# Designing an antibody Fv against a translation elongation factor KOW-like domain-containing protein from Oceanospirillaceae

Target (residues carry no prefix): MKVTSHVQREQGEWILHTVMVEGCDVPFKFKRKGKYQSLKGARVNMTYYSGQEVVAGMNFEVMKVVRIKRG

Starting Fv (heavy H: and light L:, each numbered sequentially): VH: EVKLLESGPGLVQPSQTLSLTCTVSGFSLTSVQVSWVRQPPGKGLEWIAAIFPNGTKDYNSALKSRLSINRDTSKSQVFLKMNSLQTEDTAIYFCTRFRTNSGIDYWGPGTMVTVSS VL: DIQMTQSPPSLSASLGDKVTITCQASQDVDLYFAWYQQKPGKAPRQLIRYISVLSLGTPSRFSGSGSGRDFSFSISNVASEDIASYYCLQIFSDLTFGAGTKLEIK

Predicted complex (target, then binder):
Amino acid sequence: MKVTSHVQREQGEWILHTVMVEGCDVPFKFKRKGKYQSLKGARVNMTYYSGQEVVAGMNFEVMKVVRIKRG
Amino acid sequence: EVKLLESGPGLVQPSQTLSLTCTVSGFSLTSVQVSWVRQPPGKGLEWIAAIFPNGTKDYNSALKSRLSINRDTSKSQVFLKMNSLQTEDTAIYFCTRFRTNSGIDYWGPGTMVTVSS
Amino acid sequence: DIQMTQSPPSLSASLGDKVTITCQASQDVDLYFAWYQQKPGKAPRQLIRYISVLSLGTPSRFSGSGSGRDFSFSISNVASEDIASYYCLQIFSDLTFGAGTKLEIK
């Protein structure tokens, strides 16, 4: 899967990572203790499951990433 | 087919209360968020209020003390009231639909409200 | 409250130009950020959602980029039908539009 965007923001003690991939209009999200170099333009392999996130009072569909790796 | 259509008084006087109705079709008010956005003549867009699928409400903080949003789900209608109108409230008022992962995907044609003596 | 600072307020371009509009949010909005086009006398329509995802019917000459707080919108090969005002929108916390950018063609 080719990453088209990668946003990282602080959320408490965690960094919330959000990636979009080519051909998919649902964001992929994961938390880590540290920031990454941007994955934009990289190919990745992900293990994930579908979920939801409440943003401004609305339920957004998301993919919750368990594992992500370049490759 | 998704449609939203605003209706309102057109001309109102300062200090009076604005009442707007948005009539929707092609979707249920319990499944998506409906919002009001206004645009003063020659100026930009300002979001003003929303009612969510579960009936909870949200308001632009600068306008909140003057606003009330309600709905009648059986008639597919959303209502906006704005108290204490001033000339600065003159604008086109749009009713909009928000769908998650799509954003604001449908707009009504808007209704012009003029606040003048 | 999140403020959106959009620039420039107006743009003049020739047909075939590339133009770029920017928005800056007062705080991080994740990817909950979109661009809207409003042609004169019409209701707005969404061109781009999630910073860079083209909405259905948006020509590929339109693009969006950015992250966190800083966002850009570009039109390559500007055409006469692109005469419009363009607005950014954040939906991370409440909804806040940028002040808009009016595009005119020379």
């Amino acid at each position: 899967m080719k990453v088209t965007s990668h946003v990282q923001r602080e959320q408490g003690e965690w960094i919330l990572h959000t990636v979009m991939v080519e051909g998919c209009d649902v964001p992929f999200k994961f938390k880590r203790k540290g920031k990454y170099q941007s994955l934009k333009g990289a190919r990745v392999n992900m293990t994930y499951y579908s979920g939801q996130e409440v943003v401004a009072g609305m339920n957004f569909e998301v993919m919750k990433v368990v594992r992500i790796k370049r490759g | 087919e998704v449609k939203l259509l605003e209706s309102g008084p057109g001309l109102v006087q300062p200090s009076q209360t604005l009442s707007l109705t948005c009539t929707v079709s092609g979707f249920s008010l319990t499944s998506v968020q409906v919002s009001w956005v206004r645009q003063p003549p020659g100026k930009g867009l300002e979001w003003i209020a929303a009612i969510f699928p579960n009936g909870t409400k949200d308001y632009n903080s600068a306008l909140k003390s003057r606003l009330s949003i309600n709905r009648d789900t059986s008639k597919s209608q959303v209502f906006l009231k704005m108290n204490s109108l001033q000339t600065e409230d003159t604008a086109i008022y749009f009713c909009t639909r928000f769908r998650t992962n799509s954003g604001i995907d449908y707009w009504g044609p808007g209704t012009m409200v003029t606040v003048s003596s | 409250d999140i403020q959106m600072t959009q620039s420039p307020p107006s743009l003049s371009a020739s047909l075939g130009d590339k133009v770029t509009i920017t928005c800056q949010a007062s705080q991080d909005v994740d990817l909950y950020f979109a661009w809207y086009q409003q042609k004169p006398g019409k209701a707005p329509r969404q061109l781009i959602r999630y910073i860079s995802v083209l909405s259905l019917g948006t020509p590929s000459r339109f693009s969006g980029s950015g992250s966190g707080r800083d966002f850009s919108f570009s039109i390559s090969n500007v055409a006469s039908e692109d005469i419009a005002s363009y607005y950014c929108l954040q939906i991370f916390s409440d909804l806040t539009f940028g002040a808009g950018t009016k595009l005119e063609i020379k």

All structures and outcomes here are computed predictions of interface quality, unsupported by any experiment.

## H:F52H/L:I51M/L:S93G

The predicted effect of H:F52H/L:I51M/L:S93G is strongly positive. In CDR-H2, phenylalanine only grazed A56 and G57, whereas the smaller histidine rests against M58. In CDR-L2, the flexible methionine turns a marginal contact with V7 into steady packing. Position L:93 stays at the fringe, near A56. Better nonpolar contact plausibly outweighs a lost hydrogen bond from H:N101 to the E61 backbone, though no single change can be credited. This mutant becomes the working design.

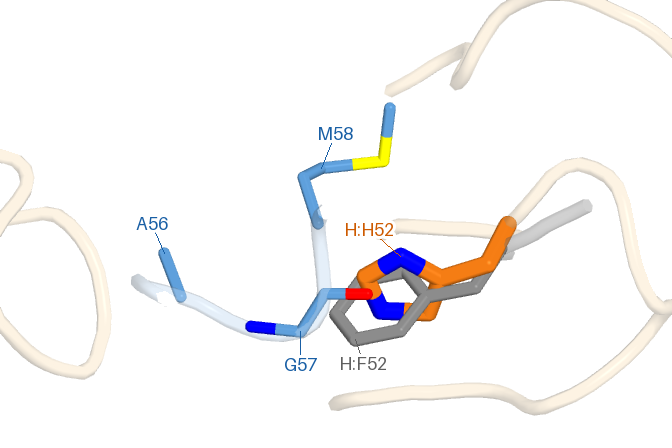
H:F52H beside A56, G57 and M58, with the old side chain gray, the new one orange and target residues blue. Here and below, any dashes link polar atoms that lie close in one sampled model; a bond that most other predictions lack is treated as absent in the text.

## H:F98L/L:D30T

For H:F98L/L:D30T the predicted effect is strongly negative, and the mutant cannot be placed reliably on the target. H:F98 in CDR-H3 lay against M58 and F60. L:D30 in CDR-L1 formed salt bridges with R9 and K29 and a hydrogen bond to T18. Leucine lacks the aromatic face and threonine the charge; either loss could be responsible.

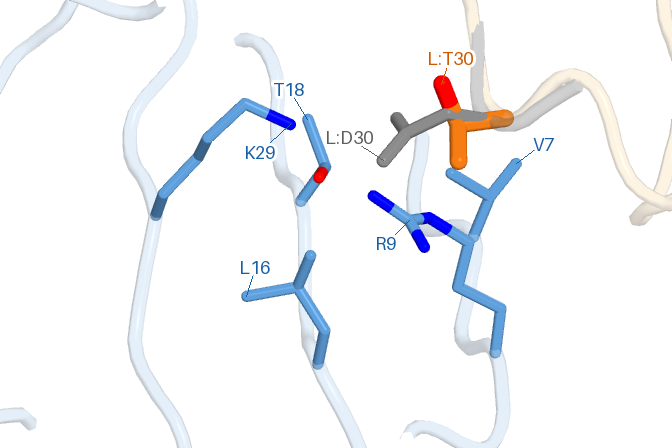
L:D30T overlaid on the earlier pose, near R9, T18 and K29.

## L:D30R/L:Y32F/L:I91Q

L:D30R/L:Y32F/L:I91Q has a large negative predicted effect, leaving no trustworthy binding mode. Arginine would bring positive charge beside R9 and K29. Phenylalanine lacks the hydroxyl with which L:Y32 can bond to E53, and glutamine puts a polar group where L:I91, in CDR-L3, met the nonpolar F60.

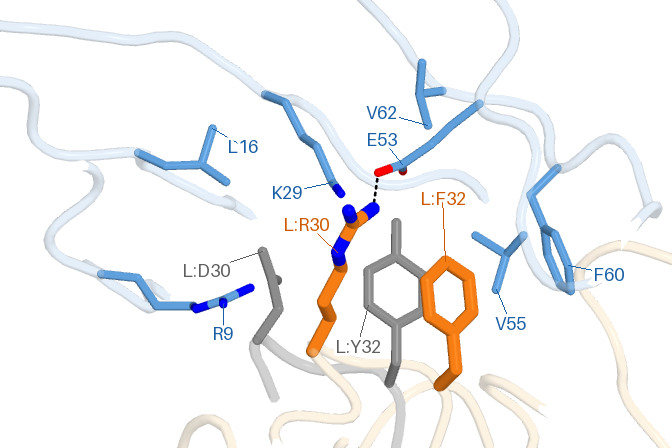
L:D30R and L:Y32F with R9, K29, E53, V55 and F60.

## H:H52Q/L:Y32L/L:F92T

With H:H52Q/L:Y32L/L:F92T, the predicted effect is sharply negative. H:Q52 contacts G57 instead of M58. L:L32 keeps V55 and F60 but loses K29 and the E53 hydrogen bond, while L:T92 still meets R9. The L:D30–T18 bond and L:I91–F60 contact also disappear. Three rings are gone, and a new L:D28–K35 salt bridge apparently cannot compensate.

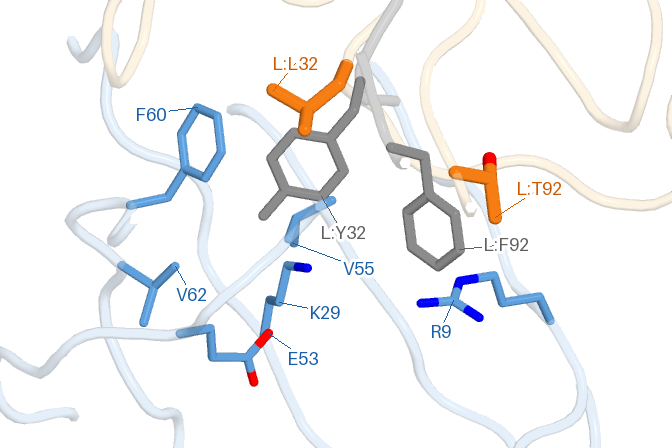
L:Y32L and L:F92T among R9, K29, E53, V55 and F60.

## H:Q33L/L:L31I/L:L95F

The predicted effect of H:Q33L/L:L31I/L:L95F is roughly neutral. Position H:33 in CDR-H1 keeps its M58 contact, and L:F95 in CDR-L3 adds another. Branched differently from leucine, L:I31 retains T18 and exchanges M20 for V7 and P27. The added contacts bring no net benefit, so the working design stands.

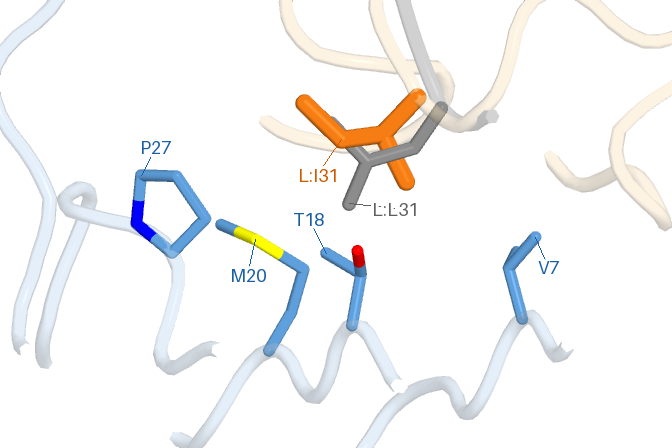
L:L31I with V7, T18, M20 and P27.

## L:R49T/L:V53L/L:F92I

L:R49T/L:V53L/L:F92I gives a strongly negative predicted effect. Threonine cannot maintain the salt bridge from framework residue L:R49 to D25, and L:L53 in CDR-L2 only skims the target. The Fv shifts: position L:92 leaves R9 for V55, M58 and F60, while H:F98 loses M58 and F60. H:R99 now pairs with D25, but the rearranged interface seems a poor substitute.

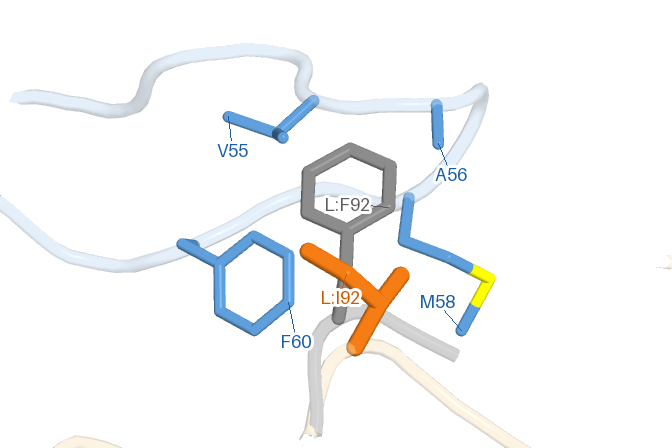
L:F92I near V55, M58 and F60, with the old binder overlaid on the new pose.

## H:H52N/L:L31H/L:Y50M

For H:H52N/L:L31H/L:Y50M, the predicted effect is negative. The short asparagine scarcely reaches M58. L:Y50 in CDR-L2 spanned M20, P27 and F60, whereas methionine keeps only P27. L:H31 adds V7 and H:N101 regains its E61 bond, but the lost packing, including L:F92 against R9, probably matters more.

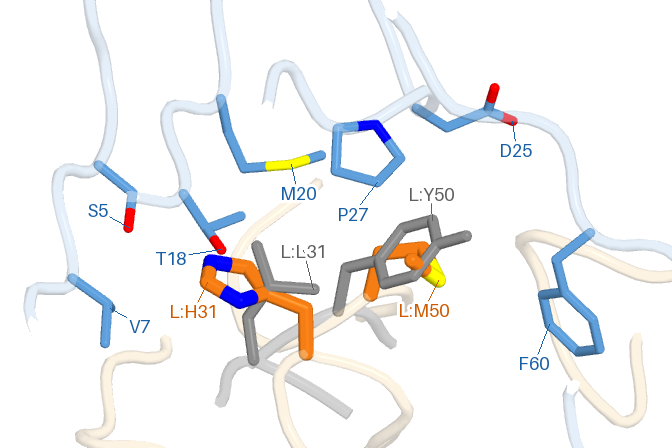
L:L31H and L:Y50M beside V7, T18, M20, P27 and F60.

## H:H52Y/L:L31Y/L:Y32W

The predicted effect of H:H52Y/L:L31Y/L:Y32W is heavily negative, with no dependable placement on the target. All three side chains grow, at positions that already touched M58, T18/M20 and K29/V55/F60, respectively. Crowding is a reasonable guess, and tryptophan also lacks the hydroxyl suited to E53.

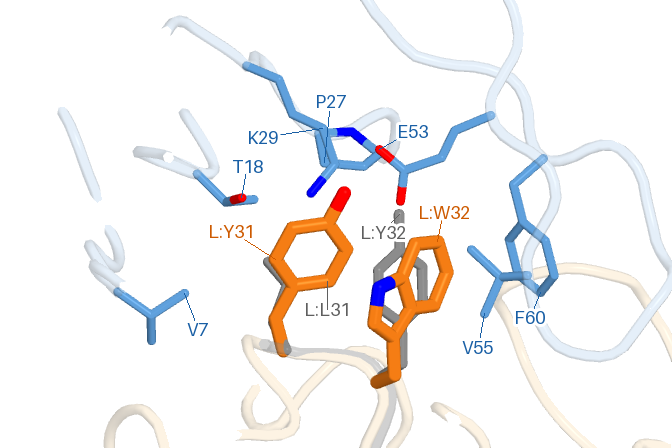
L:Y32W and L:L31Y overlaid on the earlier pose, near T18, K29, E53, V55 and F60.

## H:Q33H/H:P53S/L:L31I

H:Q33H/H:P53S/L:L31I has a strongly negative predicted effect. H:H33 still meets M58, position H:53 has no steady contact with either residue, and L:I31 makes the same contacts as in the neutral mutant. L:F92 moves from R9 to V55. These contacts explain little; losing proline may loosen CDR-H2.

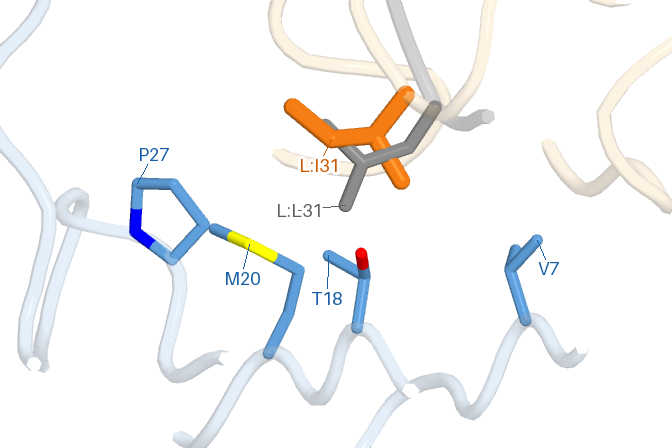
L:L31I among V7, T18, M20 and P27.

## L:D30W/L:L31Q/L:Y50I

With L:D30W/L:L31Q/L:Y50I, the predicted effect is strongly negative and the binding mode becomes uncertain. Tryptophan offers R9 and K29 bulk without a countercharge. Glutamine makes the position facing T18 and M20 polar, and isoleucine removes the ring that spanned M20, P27 and F60.

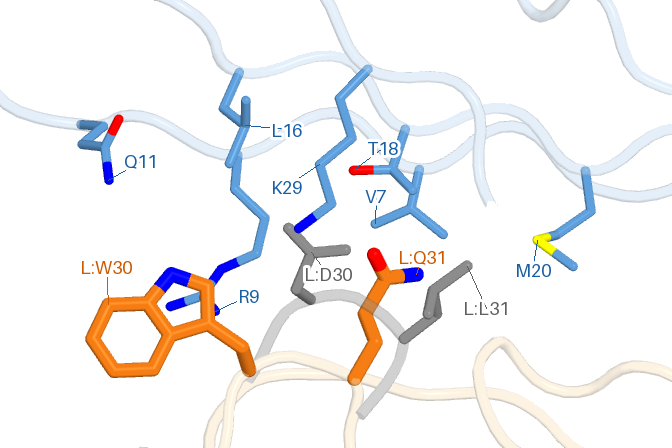
L:D30W and L:L31Q near R9, T18, M20 and K29.

## H:N101I/L:F92Q

A large negative predicted effect follows H:N101I/L:F92Q. Position H:101 in CDR-H3 makes only glancing contacts before and after. L:Q92 gives up R9 and forms a backbone-to-backbone hydrogen bond with A56. An aromatic ring can lie favorably along arginine, so its loss is the likelier cause, despite a new L:D28–R9 salt bridge.

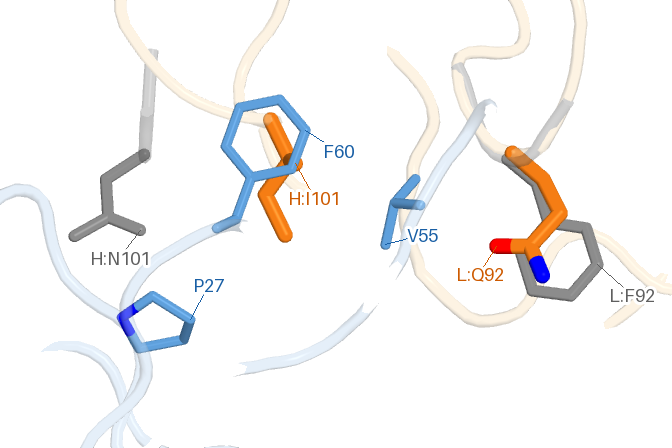
H:N101I and L:F92Q near P27, V55 and F60, with the old binder overlaid on the new pose.

## L:L31I/L:V53L

The predicted effect of L:L31I/L:V53L is positive. L:I31 again trades M20 for V7 and P27 while holding T18. L:V53 merely brushed M20, but the longer leucine lies against D25. L:F92 adds V55, and H:N101 bonds to the E61 backbone. Both changes appeared earlier in rejected mutants, which shows how accompanying changes can mask a useful one. The pair enters the working design.

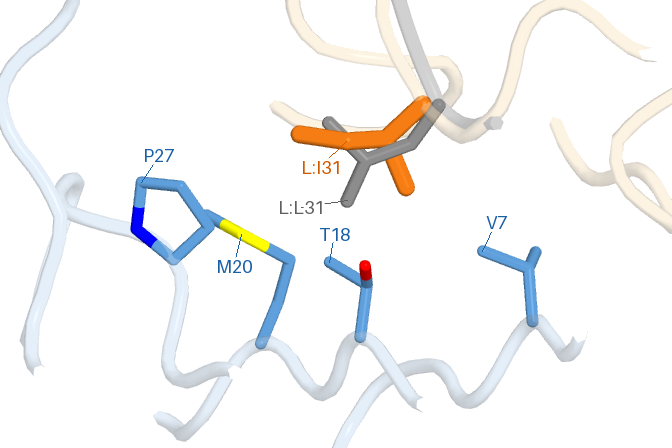
L:L31I facing V7, T18, M20 and P27.

## H:N101G/H:S102Y/L:L95W

For H:N101G/H:S102Y/L:L95W, the predicted effect is positive. Glycine gives up the E61 hydrogen bond, H:Y102 makes no steady contact, and L:W95 only grazes M58. L:Y50 also loses M20. The contacts do not explain the gain, which may come from how the two CDR3 loops are shaped or supported. All three changes are carried forward.

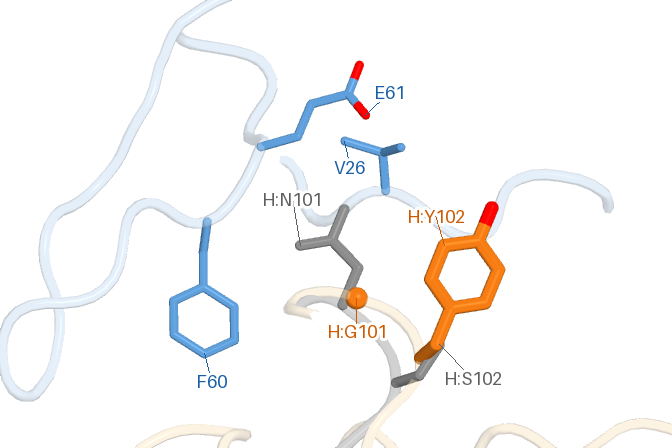
H:N101G and H:S102Y with V26, F60 and E61.

## H:H52W/L:D30L/L:M51Y

H:H52W/L:D30L/L:M51Y has a severely negative predicted effect, and no convincing complex emerges. Leucine resembles aspartate in shape but can form neither its salt bridges nor its T18 hydrogen bond. Larger rings at the M58 and V7 contacts may add crowding.

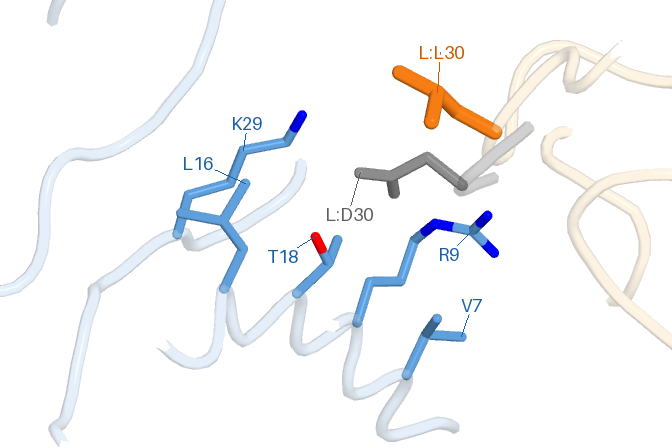
L:D30L beside R9, T18 and K29.

## H:H52Y/H:G101H/L:F92Y

The predicted effect of H:H52Y/H:G101H/L:F92Y is negative. H:Y52 keeps M58 and adds G57 and a hydrogen bond to the A56 backbone. H:H101 reaches V26, F60 and E61, bonding to the E61 backbone. However, L:Y92 loosens from R9 and V55, H:T100 loses its bond to the N59 backbone, and L:L53 leaves D25. The new contacts seem to displace more useful ones.

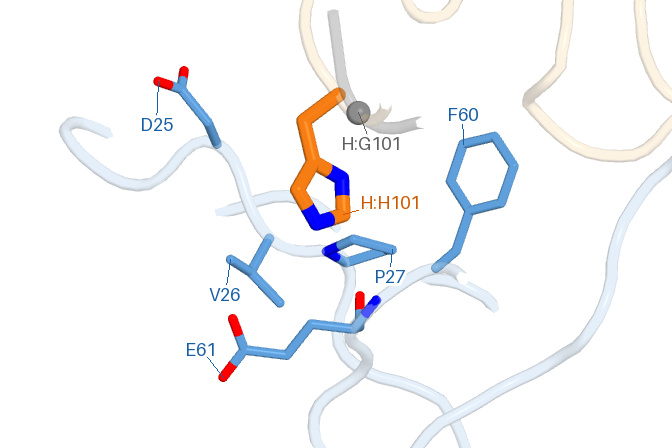
H:G101H near V26, F60 and E61.

## The final design and what the target wants

The best design combines H:F52H/H:N101G/H:S102Y with L:L31I/L:I51M/L:V53L/L:S93G/L:L95W. Its interface is confidently modelled and predicted to be far better than the starting one.

Final Fv: VH: EVKLLESGPGLVQPSQTLSLTCTVSGFSLTSVQVSWVRQPPGKGLEWIAAIHPNGTKDYNSALKSRLSINRDTSKSQVFLKMNSLQTEDTAIYFCTRFRTGYGIDYWGPGTMVTVSS VL: DIQMTQSPPSLSASLGDKVTITCQASQDVDIYFAWYQQKPGKAPRQLIRYMSLLSLGTPSRFSGSGSGRDFSFSISNVASEDIASYYCLQIFGDWTFGAGTKLEIK

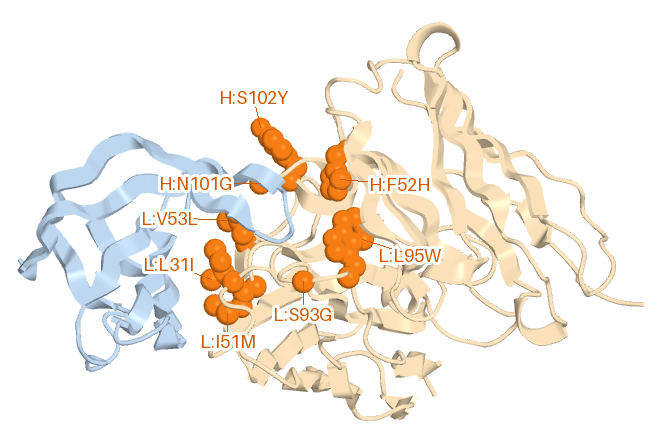
The final complex, with the target pale blue, the binder pale orange and side chains that differ from the start as orange spheres.

Because changes always came in groups, each preference is an inference. The predictions favor complementary charges: aspartate at L:30 between R9 and K29, and arginine at L:49 opposite D25. Every mutant that replaced L:D30 lost its reliable placement.

Around V55, M58 and F60, they favor the rings of H:H52, H:F98, L:Y32 and L:Y50, with nonpolar L:I91 alongside. L:Y32 also supplies a hydrogen bond to E53, H:T100 bonds to the N59 backbone, and L:F92 spans R9 and V55. Medium-sized nonpolar side chains suit the remaining surface: L:I31 at V7, T18 and P27, L:M51 at V7, and L:L53 beside D25.

The predictions argue against removing those charges, replacing the rings with non-aromatic side chains, or enlarging H:52, L:31 and L:32. The hydrogen bond to E61 appears dispensable, and extra contacts are a poor bargain when they disturb the established ones.